# Mutating a minibinder against a *Pelagibacterium* lipid A 3-O-deacylase-related protein

The target was a lipid A 3-O-deacylase-related protein from *Pelagibacterium*.

Target sequence: MRKSVIAALGALMIASPVAAQDIALDELRAGVFYHSAYSGFLPTGDNWDFTRLENVKFSALFTSPDIEAFRWIGSPRPEIGATLNLKGRENLIHANLNWQIPVFDTPLYLELGFGAAITDGALSGATRPARNFGCSFNFYDAAGIGANVSDNVTVTLRYEHISNLELCSPNEGLSNLGLMVGVKF

Starting minibinder: SPPLSSGTPAERRRRARRARWRRLRKRQPPLLLALLSIASSPNPVADAARALKDAIDEGNGFAIPVLLTLYMLVVDDGDEEGVREIRAIIL

In silico complex, binder last:
Amino acid sequence: MRKSVIAALGALMIASPVAAQDIALDELRAGVFYHSAYSGFLPTGDNWDFTRLENVKFSALFTSPDIEAFRWIGSPRPEIGATLNLKGRENLIHANLNWQIPVFDTPLYLELGFGAAITDGALSGATRPARNFGCSFNFYDAAGIGANVSDNVTVTLRYEHISNLELCSPNEGLSNLGLMVGVKF
Amino acid sequence: SPPLSSGTPAERRRRARRARWRRLRKRQPPLLLALLSIASSPNPVADAARALKDAIDEGNGFAIPVLLTLYMLVVDDGDEEGVREIRAIIL
């Protein structure tokens, strides 16, 4: 049951009509992330924990389709990625749209991401620092600050979060913080 | 040889990337400035939601994913008053 649901959700994300258009690989990223760097969804409190630099991440960003609907909503780039825990806690894969907000006339940008994720983490019964996700399906959210270091290289500080938005119980979620280096094609 | 205007696939991607960046620089920084100016307000959730709703009504579709993100943050934080305020603004 669980494996079949994961495969179906993954196929839906990959088979989207946007993915079938003239979408080309635009940027590849790799990085290292702190596992569960914040307890909660909003990173506005004092619940930071930088003791577990144990996640590695890879993602691919694709060109934003040049159609009016996408231009209207801010020309987001489709993104797929994976965050892998080197200590065997939990892994996730995600598919999302990635919005970029240039900061004035500088090479800096803010990023926002929104989409879906699938995790192999525990549904219940895990002991901290592992998390309990309630469902394998979660929403994926990201926010970040980055820079176009050159015409082809980026560096991005990303806060990523998954939660099931109370569709399942429990909903402990996972918030990771890390640094990514990207190469554009 | 092919016309220079057609370019190689890499040249076309580079031009598209530059065009996208120019559109984003023109369109999105005013939204960023508006949100930053109300972040210090006494009620930043309601003020942000109003600014985003106004941007949507003016045709800036990027405000939609930002407003969705704001709503999800407020729901997940358990801010019931913030949820009611956002609903009152968008309905």
């Amino acid at each position: 049951m669980r494996k079949s649901v994961i495969a179906a959700l993954g196929a839906l994300m990959i088979a989207s009509p946007v993915a079938a258009q003239d979408i080309a690989l635009d940027e590849l990223r790799a990085g290292v992330f702190y596992h569960s760097a914040y307890s909660g969804f909003l990173p506005t409190g004092d619940n930071w924990d930088f003791t577990r630099l144990e996640n590695v991440k890879f993602s691919a960003l694709f060109t934003s389709p040049d159609i009016e609907a996408f231009r209207w909503i801010g020309s987001p780039r489709p993104e797929i990625g994976a965050t892998l825990n080197l200590k065997g806690r939990e892994n996730l894969i995600h598919a999302n749209l990635n919005w970029q907000i240039p900061v004035f006339d500088t090479p800096l940008y803010l990023e926002l991401g929104f989409g879906a994720a699938i995790t192999d983490g525990a549904l219940s019964g895990a002991t901290r620092p592992a998390r309990n996700f309630g469902c394998s399906f979660n929403f994926y959210d990201a926010a970040g600050i980055g820079a176009n270091v050159s015409d082809n290289v980026t560096v991005t500080l990303r806060y990523e979060h998954i939660s099931n938005l109370e569709l399942c119980s429990p909903n402990e979620g996972l918030s990771n913080l890390g640094l990514m280096v990207g190469v554009k094609f | 040889s092919p016309p220079l205007s057609s370019g190689t696939p890499a040249e076309r991607r580079r031009r598209a990337r530059r065009a996208r960046w120019r559109r984003l620089r023109k369109r999105q920084p005013p939204l960023l400035l508006a949100l930053l100016s109300i972040a210090s307000s006494p009620n930043p959730v309601a003020d942000a939601a109003r600014a985003l709703k106004d941007a949507i009504d003016e045709g800036n579709g990027f405000a939609i994913p930002v407003l969705l993100t704001l709503y999800m943050l407020v729901v997940d934080d358990g801010d019931e008053e913030g949820v009611r305020e956002i609903r009152a603004i968008i309905l």

All structures and effects on binding described here were computed, not measured.

## Step 1: p.Arg17Leu

The mutation p.Arg17Leu, in the binder's first helix, was predicted to diminish binding greatly. Arg17 had formed a salt bridge with target Asp26 and a hydrogen bond to the backbone of target Phe185, while lying against target Lys184 despite their like charges. Leucine can supply neither polar interaction, which may be why the variant could not be placed reliably on the target. The starting design remained the current lead.

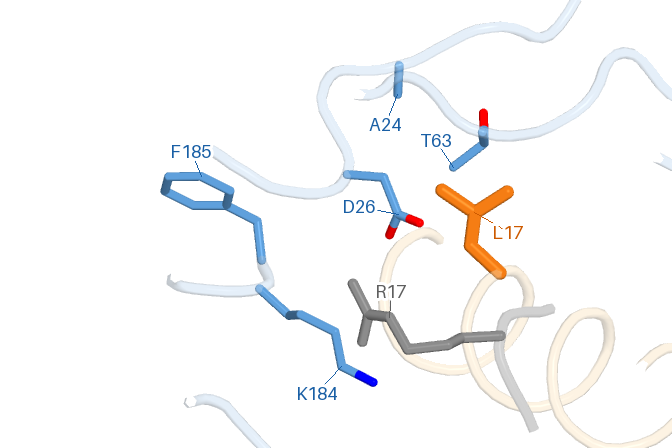
The p.Arg17Leu site, with the old side chain in gray, the new one in orange and target residues, including Asp26, Lys184 and Phe185, in blue. These views use one predicted model apiece and draw its polar contacts as dashes; the text counts only contacts that most of the models share.

## Step 2: p.Ala51Val

With p.Ala51Val, in the second helix, predicted binding was stronger, and the variant became the current lead. Neither alanine nor valine made a lasting contact with the target, so the interface did not explain the gain. The larger, branched side chain might have improved packing within the binder.

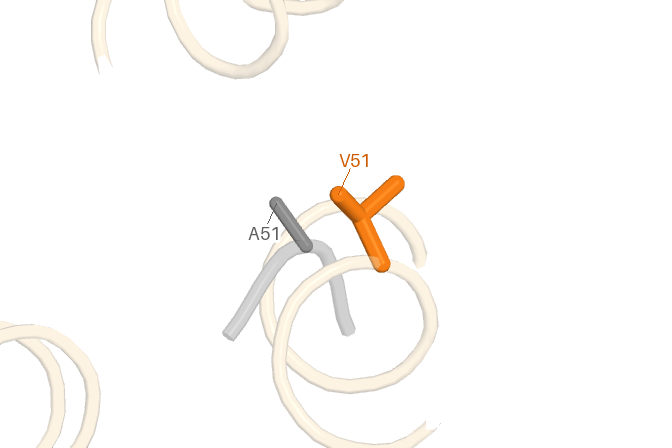
The p.Ala51Val site, with no target residue near enough to be drawn.

## Step 3: p.Glu85Ala

Adding p.Glu85Ala, in the fourth helix, gave a design predicted to bind more weakly than the current lead, and it was set aside. Neither residue engaged the target consistently. A contact appeared elsewhere, between binder Gln28 and target Pro102, but it offered no explanation for the decline.

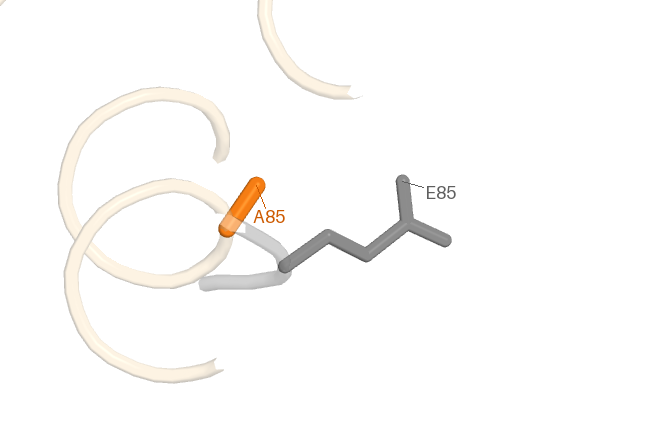
The p.Glu85Ala site, too far from the target for any of its residues to appear.

## Step 4: p.Arg17Met

Predicted binding was much weaker with p.Arg17Met, so the arginine stayed. Methionine held none of its contacts with target Asp26, Lys184 and Phe185, and the binder shifted. Binder Arg20 lost its contacts with target Ser75 and Arg77, while binder Phe62, Thr69 and Asp77 met target Leu112, Asp141 and Phe41, respectively. Since leucine and the more flexible methionine both fared badly, this site probably depended on arginine's charged, hydrogen-bonding tip.

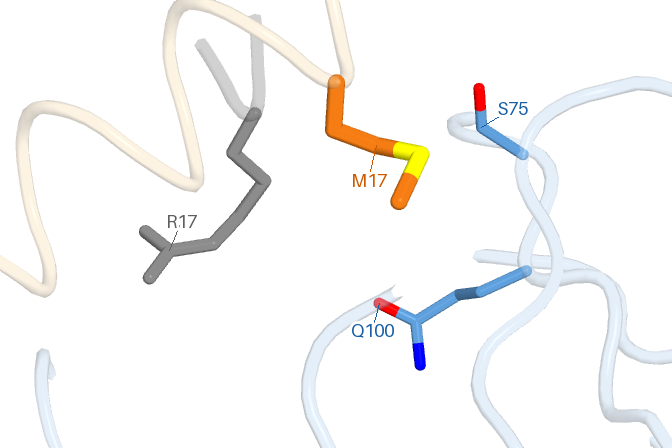
The p.Arg17Met site, with the old binder superimposed on the new pose and target Ser75 and Gln100 drawn.

## Step 5: p.Trp21Tyr

The first-helix mutation p.Trp21Tyr was predicted to diminish binding sharply and was not kept. Tryptophan had rested against target Pro102 and Tyr109. Tyrosine retained Pro102 and hydrogen-bonded to target Gln100 and Asn148, but gave up Tyr109. Binder Arg20 also lost its hydrogen bonds to target Ser75 and Gln100, and binder Leu32 left target Ile101. The new polar contacts apparently could not make up for the broad indole surface and the disturbance around it.

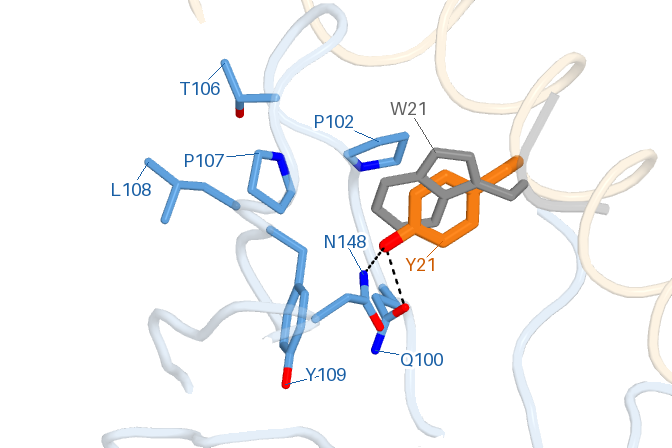
The p.Trp21Tyr site among target residues including Gln100, Pro102, Tyr109 and Asn148.

## Step 6: p.Arg27Glu

The charge reversal p.Arg27Glu, further along the first helix, left predicted binding essentially unchanged, and the current lead stood. Arg27 had hydrogen-bonded to the backbone of target Arg71 and Trp72 and leaned on that tryptophan, whereas glutamate found no stable partner. The backbone hydrogen bond between binder Gly61 and target Trp72 also went, and binder Asp76 gained a contact with target Leu165. The arginine's bonds may have been worth little, perhaps because water could satisfy the same groups.

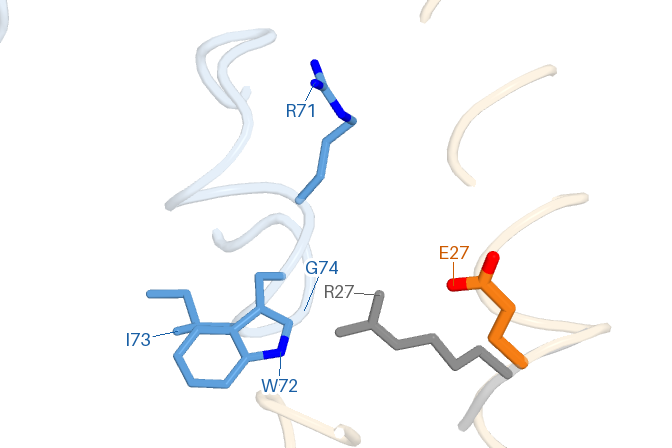
The p.Arg27Glu site beside target Arg71, Trp72, Ile73 and Gly74.

## Step 7: p.Leu73Phe

A design carrying p.Leu73Phe, in the third helix, was predicted to bind about as tightly as the current lead and did not replace it. Leucine had touched target Leu42, and phenylalanine reached target Phe41 as well. An aromatic ring is chemically compatible with these hydrophobic loop residues, but the added contact seemed to bring no net benefit.

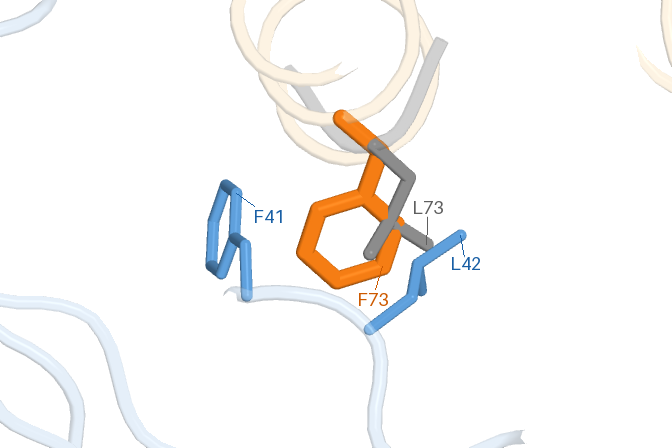
The p.Leu73Phe site near target Phe41 and Leu42, with the old binder superimposed on the new pose.

## Step 8: p.Gln28Phe

With p.Gln28Phe, in the first helix, the binder was predicted to bind far more weakly, and the mutation was dropped. Glutamine had only grazed target Gly74, Gln100, Ile101 and Pro102. Phenylalanine settled against Ile101, but binder Leu32 lost that same partner and binder Arg25 lost target Pro102, although binder Arg13 picked up target Thr63. The rigid ring plausibly made room for itself at its neighbours' expense.

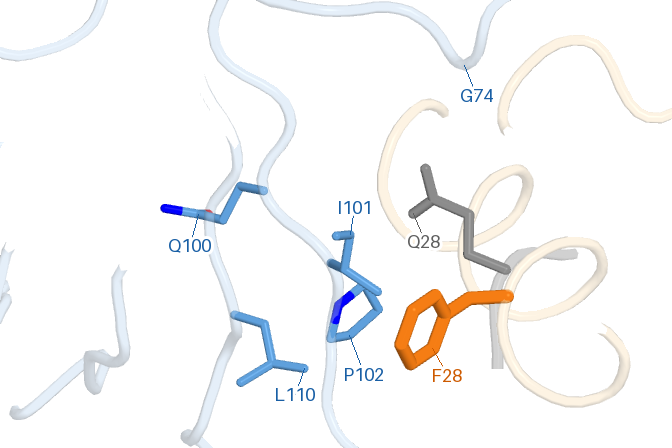
The p.Gln28Phe site with target Gly74, Gln100, Ile101, Pro102 and Leu110.

## Step 9: p.Leu24Gly

Removing a first-helix side chain with p.Leu24Gly weakened predicted binding, so the leucine was retained. It had fitted against target Gly74 and Pro102, whereas glycine only brushed Pro102. Binder Arg20 lost its hydrogen bonds to target Ser75 and Gln100, and binder Phe62 parted from target Gly74. Glycine probably left a gap in the interface and may also have loosened the helix.

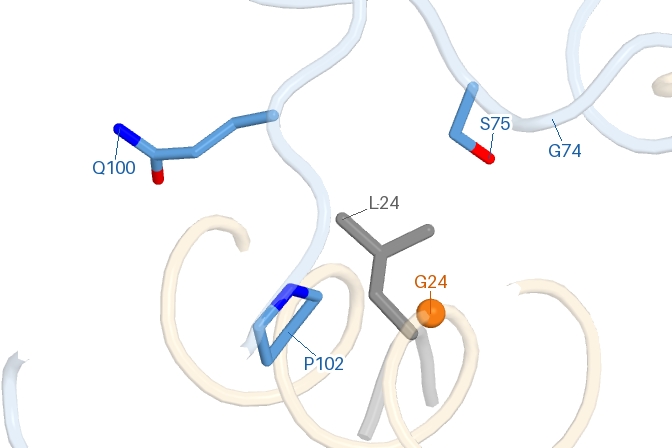
The p.Leu24Gly site facing target Gly74, Ser75, Gln100 and Pro102.

## Step 10: p.Arg25Ala

At the adjacent position, p.Arg25Ala was predicted to diminish binding and was not carried forward. Arginine had lain along target Pro102 and Phe104 and formed a salt bridge with target Asp105, of which alanine kept only the Pro102 contact. Elsewhere, binder Val66 gained target Leu112 and binder Leu32 lost target Ile101. Arginine seemed suited to this loop because it offers both an aliphatic stem for the rings and a positive charge for the acid.

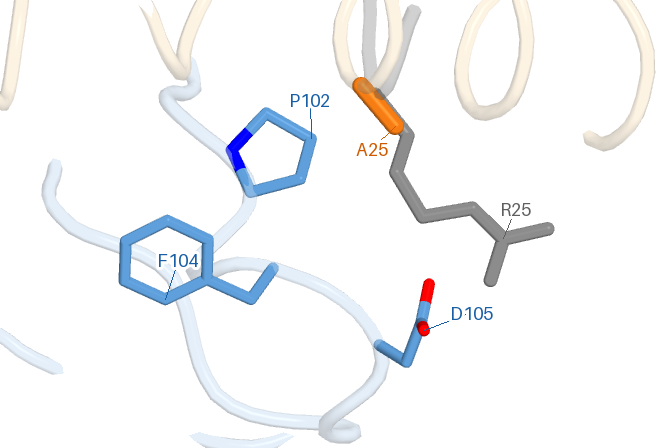
The p.Arg25Ala site alongside target Pro102, Phe104 and Asp105.

## Step 11: p.Leu24Phe

Predicted binding became much weaker with p.Leu24Phe, leaving the current lead in place. No dependable binding arrangement emerged, so the new contacts could not be read. Phenylalanine preserves hydrophobicity, which suggested that the space leucine occupied by target Gly74 and Pro102 was also selective for size or shape.

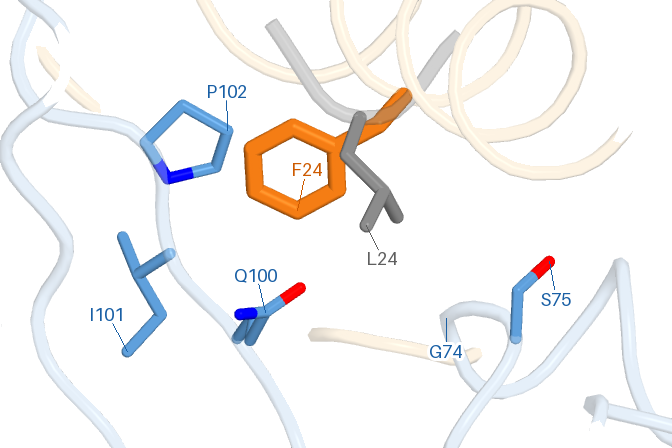
The p.Leu24Phe variant superimposed on the earlier design's pose, near target Gly74, Ser75, Gln100, Ile101 and Pro102.

## Step 12: p.Leu24Lys

The p.Leu24Lys variant was predicted to bind far more weakly and was discarded. Its position on the target was also uncertain, but burying a charge against target Gly74 and Pro102 would probably be costly. Taken together, glycine, phenylalanine and lysine pointed to a need for a medium-sized aliphatic side chain at binder position 24.

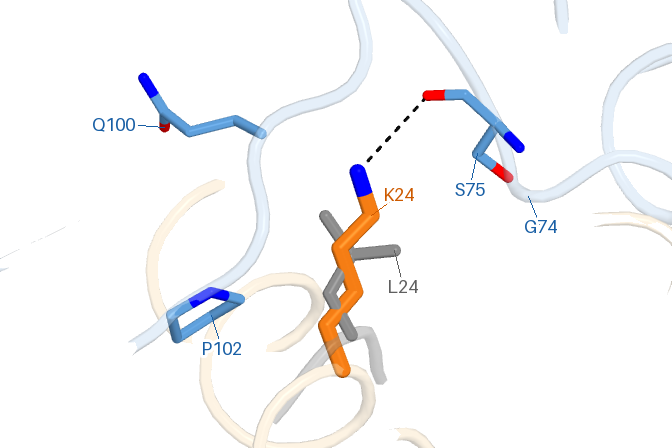
The p.Leu24Lys site with target Gly74, Ser75, Gln100 and Pro102.

## Step 13: p.Pro65Met

In the third helix, p.Pro65Met made predicted binding weaker, and the proline stayed. Both residues contacted target Trp99. With methionine, however, binder Leu68 came away from target Phe114, while binder Gln28 gained target Pro102. Proline's compact ring may have seated this helix against the target's strands better than a long, flexible side chain could.

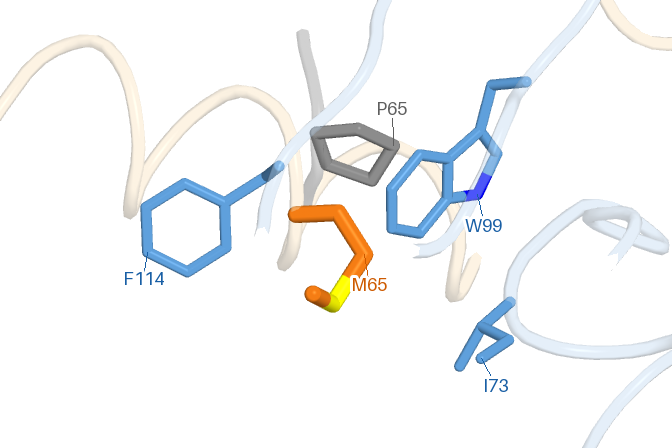
The p.Pro65Met site near target Ile73, Trp99 and Phe114.

## Step 14: p.Leu73Ser

The third-helix mutation p.Leu73Ser was predicted to boost binding, and it joined p.Ala51Val in the current lead. Serine touched target Phe41 as well as leucine's partner, Leu42. Phenylalanine had done the same without benefit, so that contact alone was an unlikely cause.

Nearby, binder Asp77 gained a hydrogen bond to target Thr44 and binder Thr69 met target Leu112, while binder Met72 left target Phe114. Binder Leu32 also moved from target Ile101 to Phe104. The small serine may have let the helix settle against the target loop in a way that neither bulky residue allowed.

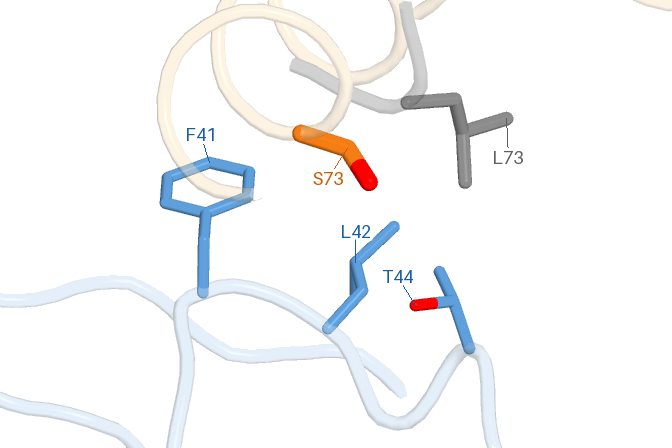
The p.Leu73Ser site beside target Phe41, Leu42 and Thr44.

## Step 15: p.Thr69Ala

With p.Thr69Ala, one turn away in the same helix, the design was predicted to bind more tightly than the current lead, and the mutation was kept. Threonine had contacted target Leu42, Leu112 and Phe114, whereas alanine touched only Leu112. Binder Arg25 gained a contact with target Phe104, and binder Asp76 lost one with target Gly40. The benefit may have come from removing a hydroxyl group from a hydrophobic patch, or from alanine's greater preference for helices.

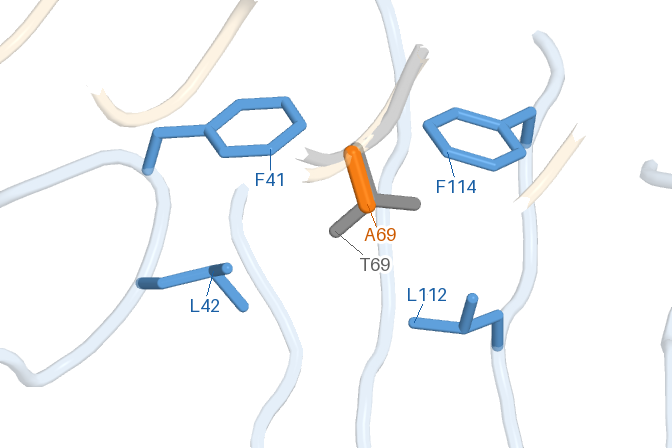
The p.Thr69Ala site among target Phe41, Leu42, Leu112 and Phe114.

## The resulting design: p.Ala51Val + p.Thr69Ala + p.Leu73Ser

The best design overall carried p.Ala51Val + p.Thr69Ala + p.Leu73Ser. It was predicted to bind much more tightly than the starting minibinder, and its interface was modelled with confidence.

Final sequence: SPPLSSGTPAERRRRARRARWRRLRKRQPPLLLALLSIASSPNPVADAARVLKDAIDEGNGFAIPVLLALYMSVVDDGDEEGVREIRAIIL

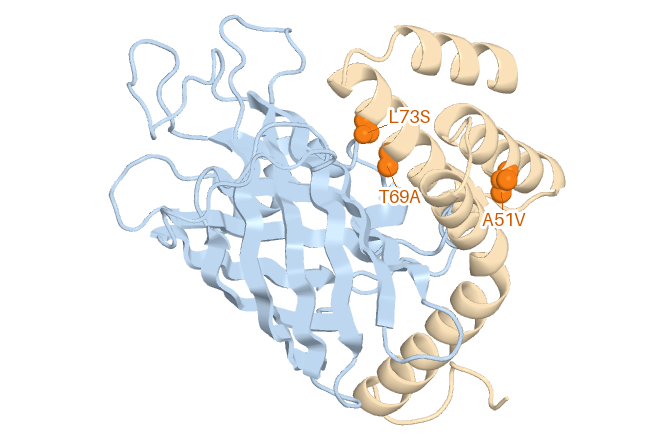
The whole final complex, with the target in pale blue, the binder in pale orange and the side chains of p.Ala51Val + p.Thr69Ala + p.Leu73Ser as orange spheres.

## What the predictions favored

On the binder's first helix, the predictions favored arginine at positions 17 and 25, opposite target Asp26 and Asp105. Around target Pro102, they preferred the broad ring of binder Trp21 and the medium aliphatic side chain of binder Leu24. Binder Arg27 appeared dispensable despite its hydrogen bonds.

The third helix covered a largely hydrophobic surface, yet compact residues did best there: Pro65 against target Trp99, Ala69 against target Leu112 and Ser73 by target Leu42. Binder Phe62 also lay against target Trp99 and Ile101, but its contribution was never tested. Away from the interface, binder Val51 and Glu85 were each preferred to alanine, for reasons the contacts did not reveal.

The changes to avoid in the binder, according to these predictions, were hydrophobic replacements for Arg17, trimming Trp21 or Arg25, and removing, enlarging or charging the side chain of Leu24. Added hydrophobic bulk was also a poor bet, bringing nothing at position 73 and weakening predicted binding at positions 28 and 65.